The target was an MmcQ/YjbR family DNA-binding protein from a Chloroflexota bacterium.

Target sequence: MPEFTHDPEMEPVLDNLMAGMPHVTKGKMFGYPGYKVNGKLAVGLFDVGLTAKVGAEKAQEVIGQPGVQAFEPMPGRVWKDWVHIVEDNLDDYAKHRALYEFAVQYVAENG

Starting nanobody, numbered sequentially along the chain: DVQLQASGGGSVQAGGSLRLSCVASQNLSDFTMVGWYRQVPGSQRERVALIRVFGIIYAGSVEGRFTISRDNAKNSIYLQMNNLKPEDSAVYYCRAANEDVYWGQGTQVTVSS

Predicted starting complex, target first:
Amino acid sequence: MPEFTHDPEMEPVLDNLMAGMPHVTKGKMFGYPGYKVNGKLAVGLFDVGLTAKVGAEKAQEVIGQPGVQAFEPMPGRVWKDWVHIVEDNLDDYAKHRALYEFAVQYVAENG
Amino acid sequence: DVQLQASGGGSVQAGGSLRLSCVASQNLSDFTMVGWYRQVPGSQRERVALIRVFGIIYAGSVEGRFTISRDNAKNSIYLQMNNLKPEDSAVYYCRAANEDVYWGQGTQVTVSS
């Protein structure tokens, strides 16, 4: 059994947030739903929340803001280009729209 | 078919305590996530406490006051709610998830000032 899971209720949340986002296609990474740019994952599902690939500089800048934390998919292994977005209320994921847009642009430019 | 039976709600004065229970119709090991959500009229359900493979997560508004636990032998999930506040008043739902999401019928918690 994979040790990584996602909350299935988050898939409609992600789909709604990414609706109308240019240049993305829905796909999967390791079986988890996500949105890709040029075949590379930019925003995806993980655990109870969302992940966004924003690059190490942006990640370092925003980690610690409410709802934004380091992405540590395995204990002791932080993926420095990524953030993990976790909110108590599903409506609050929209507060991070600038990060989702940034991730799409980042992946489009940096691959 | 998965059935979740929640109980333990009631009325209490601020500062009081309640303990919620939820019995699942099958082994809790069949789910990747089990926990408690709450809803006030006019709002979406919000996560209160969840047990999953990465441990336990609590909503910030309840951390330090609520404790989730489970008893696999009894197929049961519990929520100990201490130092209750009027803003904790809601219908509380137990929830279990794997590839699908299952909800209990809810139990009302009312905290008077």

All the structures and outcomes described here were computed, and none was measured in an experiment.

The first round put leucine in place of Phe54, in the binder's CDR2. Following this edit, the target was predicted to be bound about as well as by the starting design, which remained the running best. Both side chains rested against the target's Phe46 and Asp47, suggesting that this patch did not require an aromatic ring.

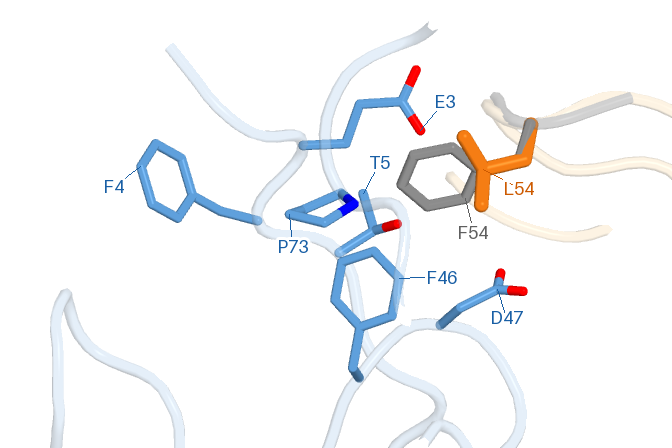
Leucine in place of Phe54 near target Phe46 and Asp47, with the old side chain gray, the new one orange and target residues blue. These views use one predicted model apiece and draw its polar contacts as dashes; the text goes by what most predictions agree on, which may be fewer bonds.

Round two tried aspartate in place of Glu99, in CDR3. With this edit, the modelled complex stayed about as strong as before. The shorter side chain kept the negative charge and, like glutamate, only grazed the target's Pro8. Glu99 was retained.

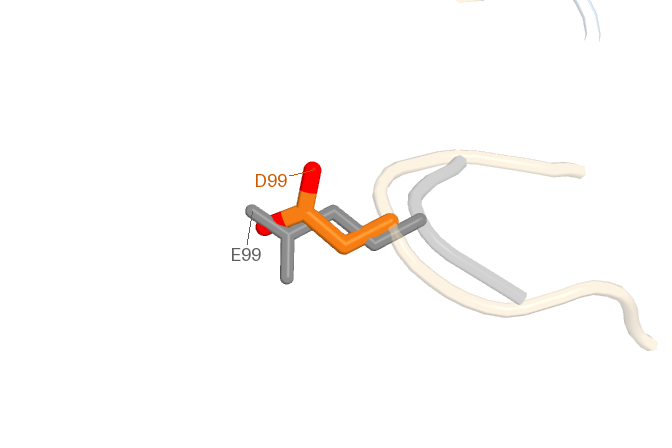
Aspartate in place of Glu99, with no target residue close enough to draw.

Next, the binder was altered by glutamine in place of Leu50, in CDR2. Its predicted grip loosened. Leucine had brushed the target's Val48, and glutamine brushed both Val48 and Asp7 without forming a hydrogen bond. A polar amide was probably a poorer neighbor for the nonpolar valine.

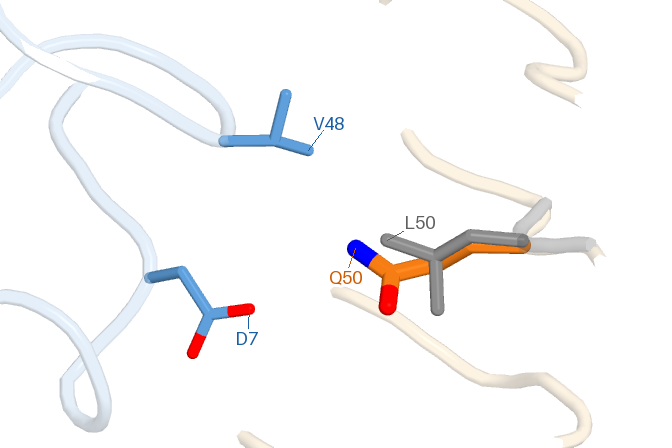
Glutamine in place of Leu50, beside target Asp7 and Val48.

Round four combined proline in place of Val53 with aspartate in place of Tyr58, both in CDR2. This variant looked like a far worse binder in the predictions, which could not place it reliably on the target. Val53 had lightly touched the target's Thr5, and Tyr58 its Asp88. Proline might have distorted the loop, or the new aspartate might have been repelled by Asp88, but the effects could not be separated.

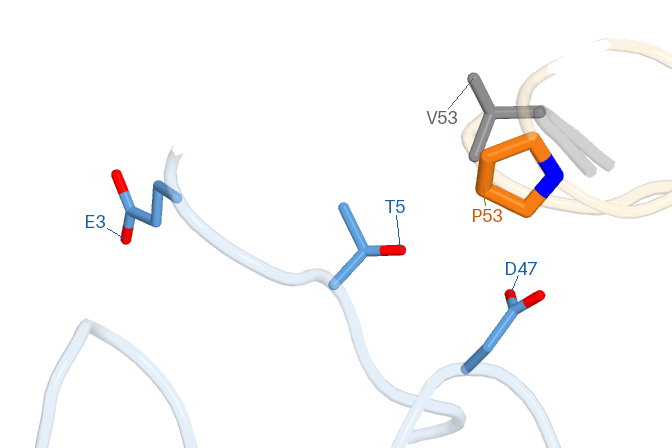
Proline in place of Val53, with target Glu3, Thr5 and Asp47.

Following the edit of round five, tryptophan in place of Glu99, the target was expected to be bound less well than by the running best. The large ring kept the faint contact with target Pro8 and added an equally faint one with His6, so its bulk bought no real packing.

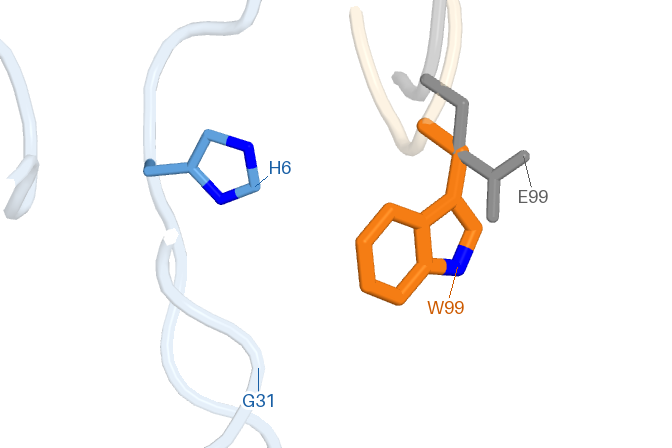
Tryptophan in place of Glu99, near target His6 and Gly31.

Round six put phenylalanine in place of Met33, in CDR1. Owing to this edit, the modelled complex strengthened, and the variant became the running best. Methionine had packed against the target's His6 and Asp7, and the ring reached Asp47 as well, plausibly bridging two loops of the target. Elsewhere, binder Tyr37 gained a hydrogen bond to target Glu9 and binder Ala97 settled against Pro8, while binder Arg95 lost its salt bridge to Glu9.

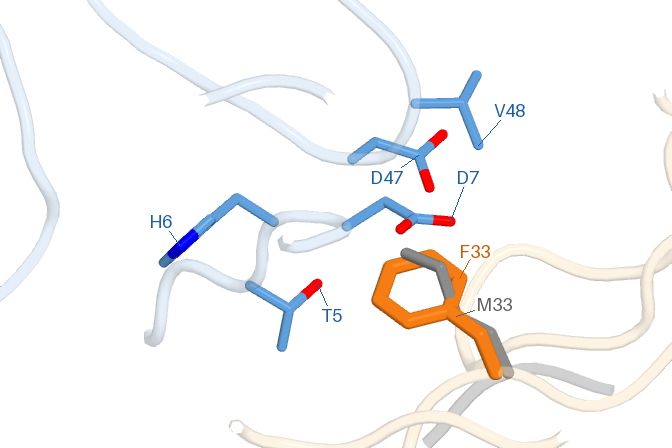
Phenylalanine in place of Met33, among target Thr5, His6, Asp7, Asp47 and Val48.

The binder was then altered by isoleucine in place of the new Phe33. Its predicted grip loosened greatly. Isoleucine held on to the target's Asp7 but lost His6 and Asp47, probably because a short, branched side chain could not span them. The binder's framework residue Arg47 picked up salt bridges to target Asp7 and Glu9 and a hydrogen bond to the Val48 backbone, but these did not compensate.

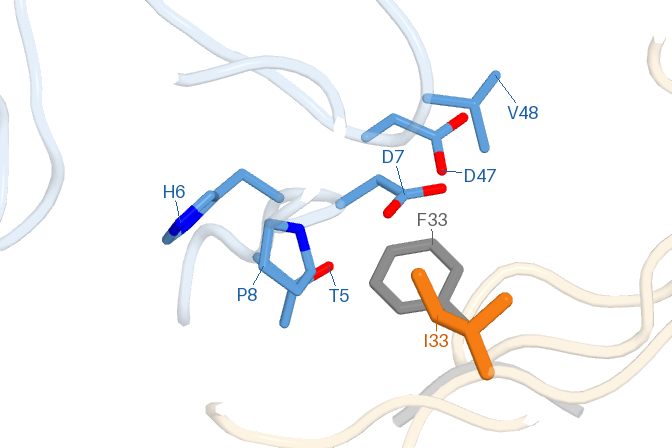
Isoleucine in place of Phe33, with target Thr5, His6, Asp7, Pro8, Asp47 and Val48.

Round eight paired histidine in place of Thr32, in CDR1, with methionine in place of Phe54. This variant looked like a better binder in the predictions, and both edits were carried forward. His32 lay against the target's Thr5, and Met54 against Phe46 and Asp47, just as their predecessors had. The fit may have been snugger, but the unchanged partners did not explain the gain, and neither edit could be credited alone.

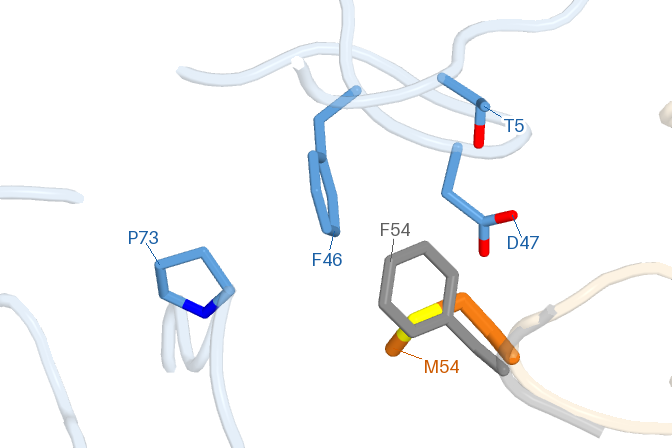
Methionine in place of Phe54, with target Thr5, Phe46, Asp47 and Pro73.

Following tryptophan in place of Asn98, the CDR3 edit of round nine, the target was predicted to be bound less well. Old and new side chains both merely skimmed the target's Pro8, and binder Arg47 gained a salt bridge to target Asp88. Nothing in these contacts accounted for the decline.

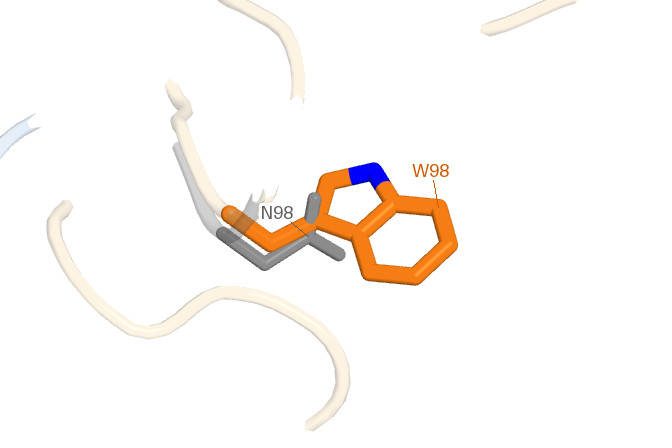
Tryptophan in place of Asn98, with no target residue close enough to draw.

Round ten tried tryptophan in place of Leu50. Owing to this edit, the modelled complex weakened sharply. Leucine had only brushed the target's Asp7 and Val48, whereas tryptophan pressed against Val48. Binder Arg47 traded its hydrogen bond to the target's Glu87 backbone for one to the Val48 backbone and a salt bridge to Glu9, and binder Ala59 closed in on Asp88. The rearrangement suggested that the ring was too large for the space.

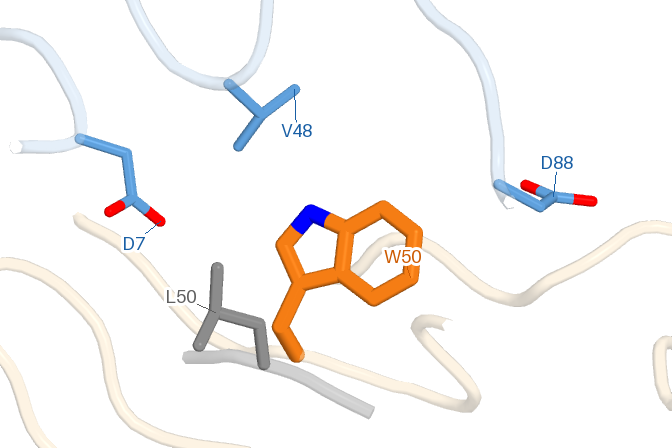
Tryptophan in place of Leu50, with target Asp7, Val48 and Asp88.

In round eleven, the binder was altered by leucine in place of Ser29, in CDR1, and glycine in place of Met54. Its predicted grip loosened. Position 29 made no lasting contact in either form, while glycine gave up the packing against target Phe46 and Asp47. That loss was the likelier cause, though it was not tested alone, and a new contact between binder Ile57 and target Val48 did not offset the decline.

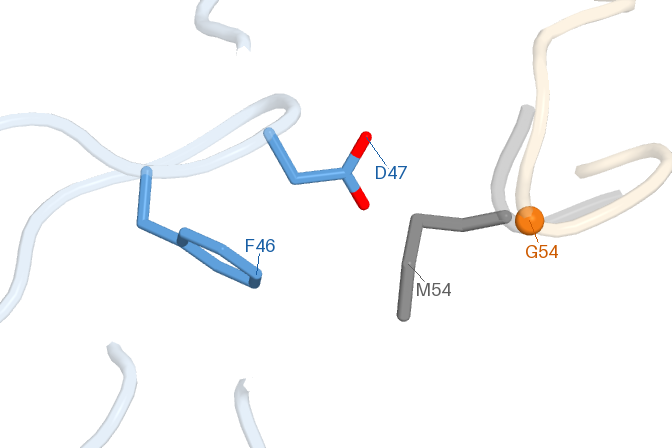
Glycine in place of Met54, beside target Phe46 and Asp47.

The variant of round twelve, with phenylalanine in place of Asn98, looked like a worse binder than the running best in the predictions. The ring only skimmed target Pro8, as asparagine had. Binder Gln44 gained a hydrogen bond to target Asp91 and binder Arg47 a salt bridge to Asp88, so the contacts again left the result unexplained.

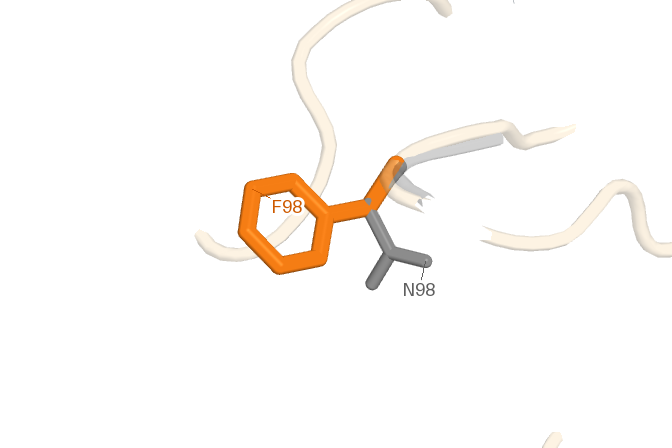
Phenylalanine in place of Asn98, with no target residue near enough to appear.

Following methionine in place of Glu99, in round thirteen, the target was expected to be bound less well. The marginal contact with target Pro8 was unchanged. Since aspartate had been tolerated here and tryptophan had not, the position seemed to favor an acidic side chain, for reasons the contacts did not reveal.

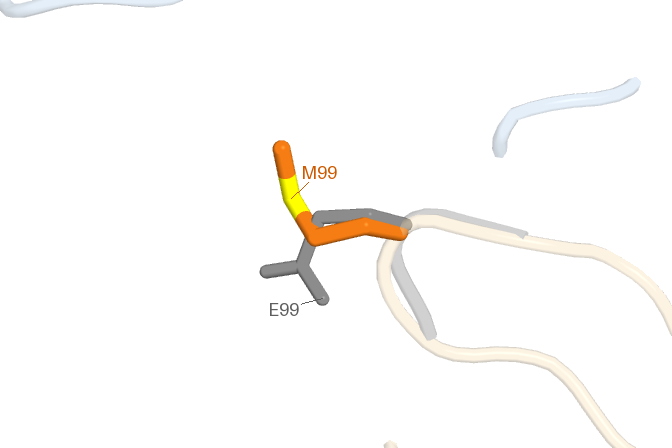
Methionine in place of Glu99, with no target residue within drawing range.

Round fourteen combined aspartate in place of Tyr58 with aspartate in place of Val101, in CDR3. Owing to these edits, the modelled complex weakened drastically and had no dependable arrangement. Val101 had packed against the target's Pro8, a nonpolar partner poorly suited to a charge, and Tyr58 had lain near the target's acidic Asp88. The aspartate at 58 was shared with round four, which made it a suspect, but it was never tried by itself.

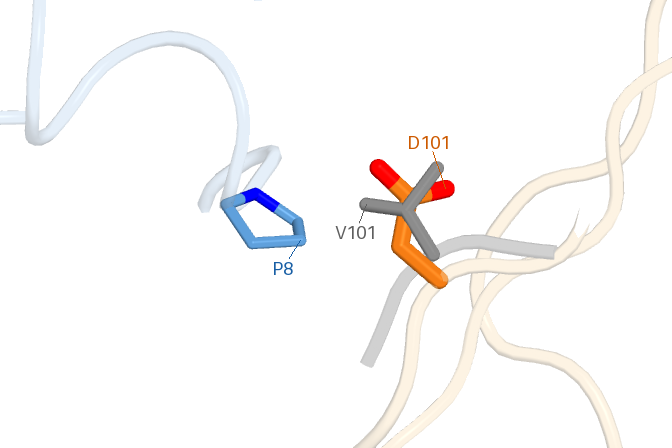
Aspartate in place of Val101 near target Pro8, with the variant laid onto the earlier design's pose.

The binder was next altered by asparagine in place of Arg95, in CDR3. Its predicted grip loosened severely, and no trustworthy binding position emerged. Arginine had formed a salt bridge with the target's Asp7. Asparagine offered neither the charge nor the reach, which suggested that this pairing anchored the interface.

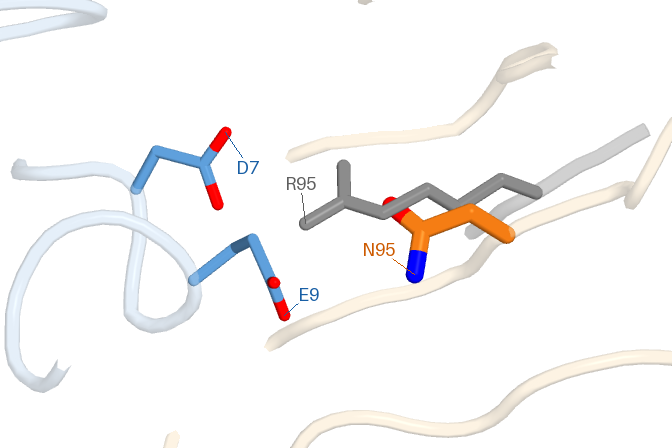
Asparagine in place of Arg95, with target Asp7 and Glu9.

Round sixteen's variant, with leucine in place of Phe33, looked like a far worse binder in the predictions. Phenylalanine had lain against the target's Thr5, His6, Asp7 and Asp47, and leucine kept only Asp7. Added salt bridges, from binder Arg47 to target Asp88 and from binder Arg95 to Glu9, did not rescue it. As with isoleucine, being hydrophobic was apparently not enough without the ring's reach.

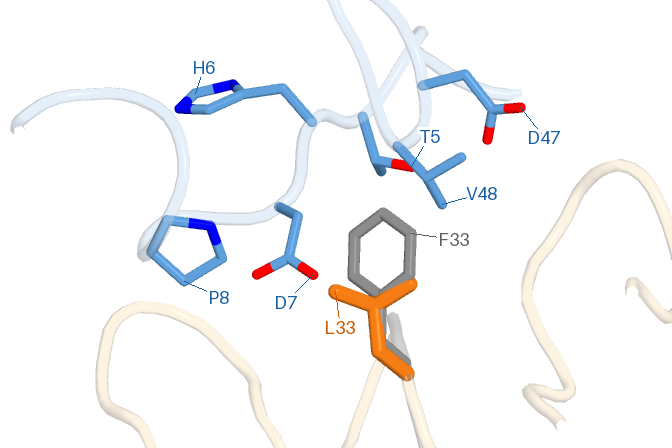
Leucine in place of Phe33, among target Thr5, His6, Asp7, Pro8, Asp47 and Val48.

Following tyrosine in place of Phe33, in round seventeen, the target was predicted to be bound less well, though the drop was smaller than with leucine. Tyrosine still packed against target His6 and Asp7, added Val48, and met Thr5 and Asp47 through hydrogen bonds instead of packing. Its hydroxyl may have crowded the site, or cost more to strip of water than those bonds repaid.

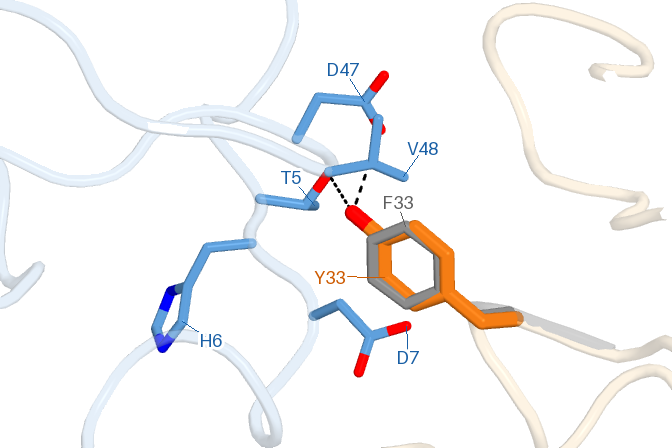
Tyrosine in place of Phe33, with target Thr5, His6, Asp7, Asp47 and Val48.

Round eighteen put arginine in place of Ala59, in CDR2. Owing to this edit, the modelled complex strengthened, and the variant became the running best. Alanine had hardly reached the target's Asp88. Arginine packed against it and formed hydrogen bonds to its backbone and to Asn89. A long, positively charged hydrogen-bond donor probably suited this acidic loop, even though no salt bridge appeared.

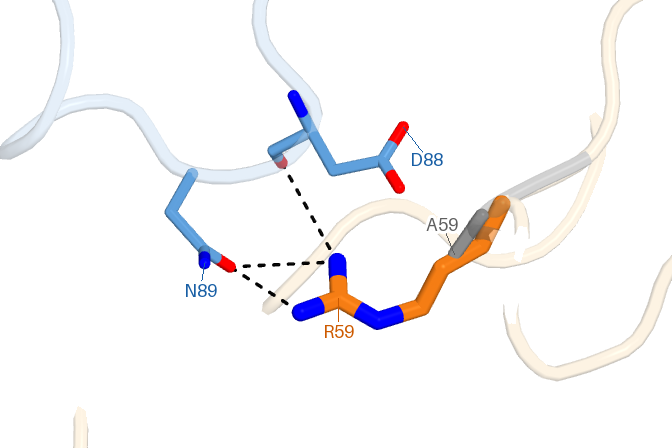
Arginine in place of Ala59, beside target Asp88 and Asn89.

In round nineteen, the binder was altered by tyrosine in place of Asn98. Its predicted grip stayed about the same, and Asn98 was kept. Tyrosine only grazed target Pro8, like every other residue tried there. Its hydroxyl may have made it easier to leave in water than phenylalanine or tryptophan, but the contacts did not distinguish them.

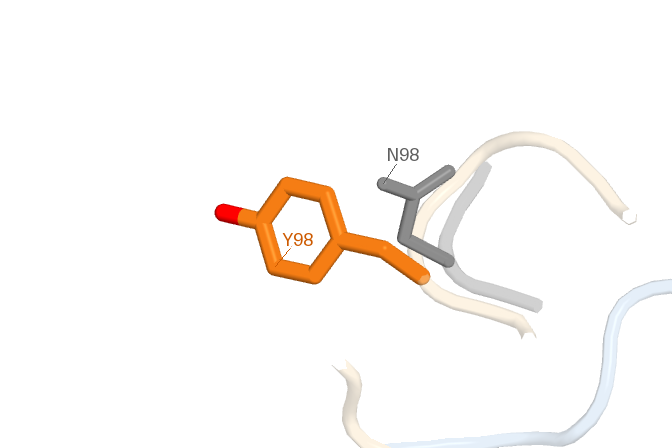
Tyrosine in place of Asn98, with no target residue close enough to show.

The best design overall came from round eighteen and carried His32, Phe33, Met54 and Arg59. It was predicted to bind far better than the starting nanobody, with a confidently modelled interface.

Final sequence: DVQLQASGGGSVQAGGSLRLSCVASQNLSDFHFVGWYRQVPGSQRERVALIRVMGIIYRGSVEGRFTISRDNAKNSIYLQMNNLKPEDSAVYYCRAANEDVYWGQGTQVTVSS

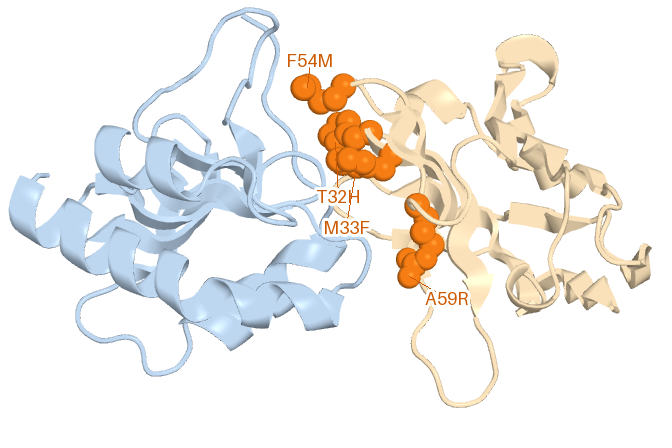
The whole final complex, with the target pale blue, the binder pale orange and the side chains that differ from the start as orange spheres.

Against this target, the predictions favored a binder that combined close packing with well-placed positive charge on a largely acidic surface. They preferred phenylalanine at binder position 33, spanning target His6, Asp7 and Asp47, and arginine at 95, paired with Asp7. Position 54 suited a sizeable nonpolar side chain against Phe46 and Asp47, with methionine doing best in the company of His32 on target Thr5. Arginine at 59 engaged Asp88 and Asn89, while binder Arg47 and Gly60 held the same loop through hydrogen bonds to the Glu87 backbone and to Asp88. Binder Arg52 paired with target Asp47, Tyr37 bonded to Glu9, and Ala97 and Val101 covered Pro8.

The predictions disfavored branched aliphatic side chains or tyrosine at 33, glutamine or tryptophan in place of Leu50, and the loss of Arg95. Bulky groups at 98 and 99 brought no benefit. Paired edits also argued, less firmly, against proline at 53, glycine at 54 and aspartate at 58 or 101. Extra salt bridges elsewhere never made up for losing the predicted fit at position 33.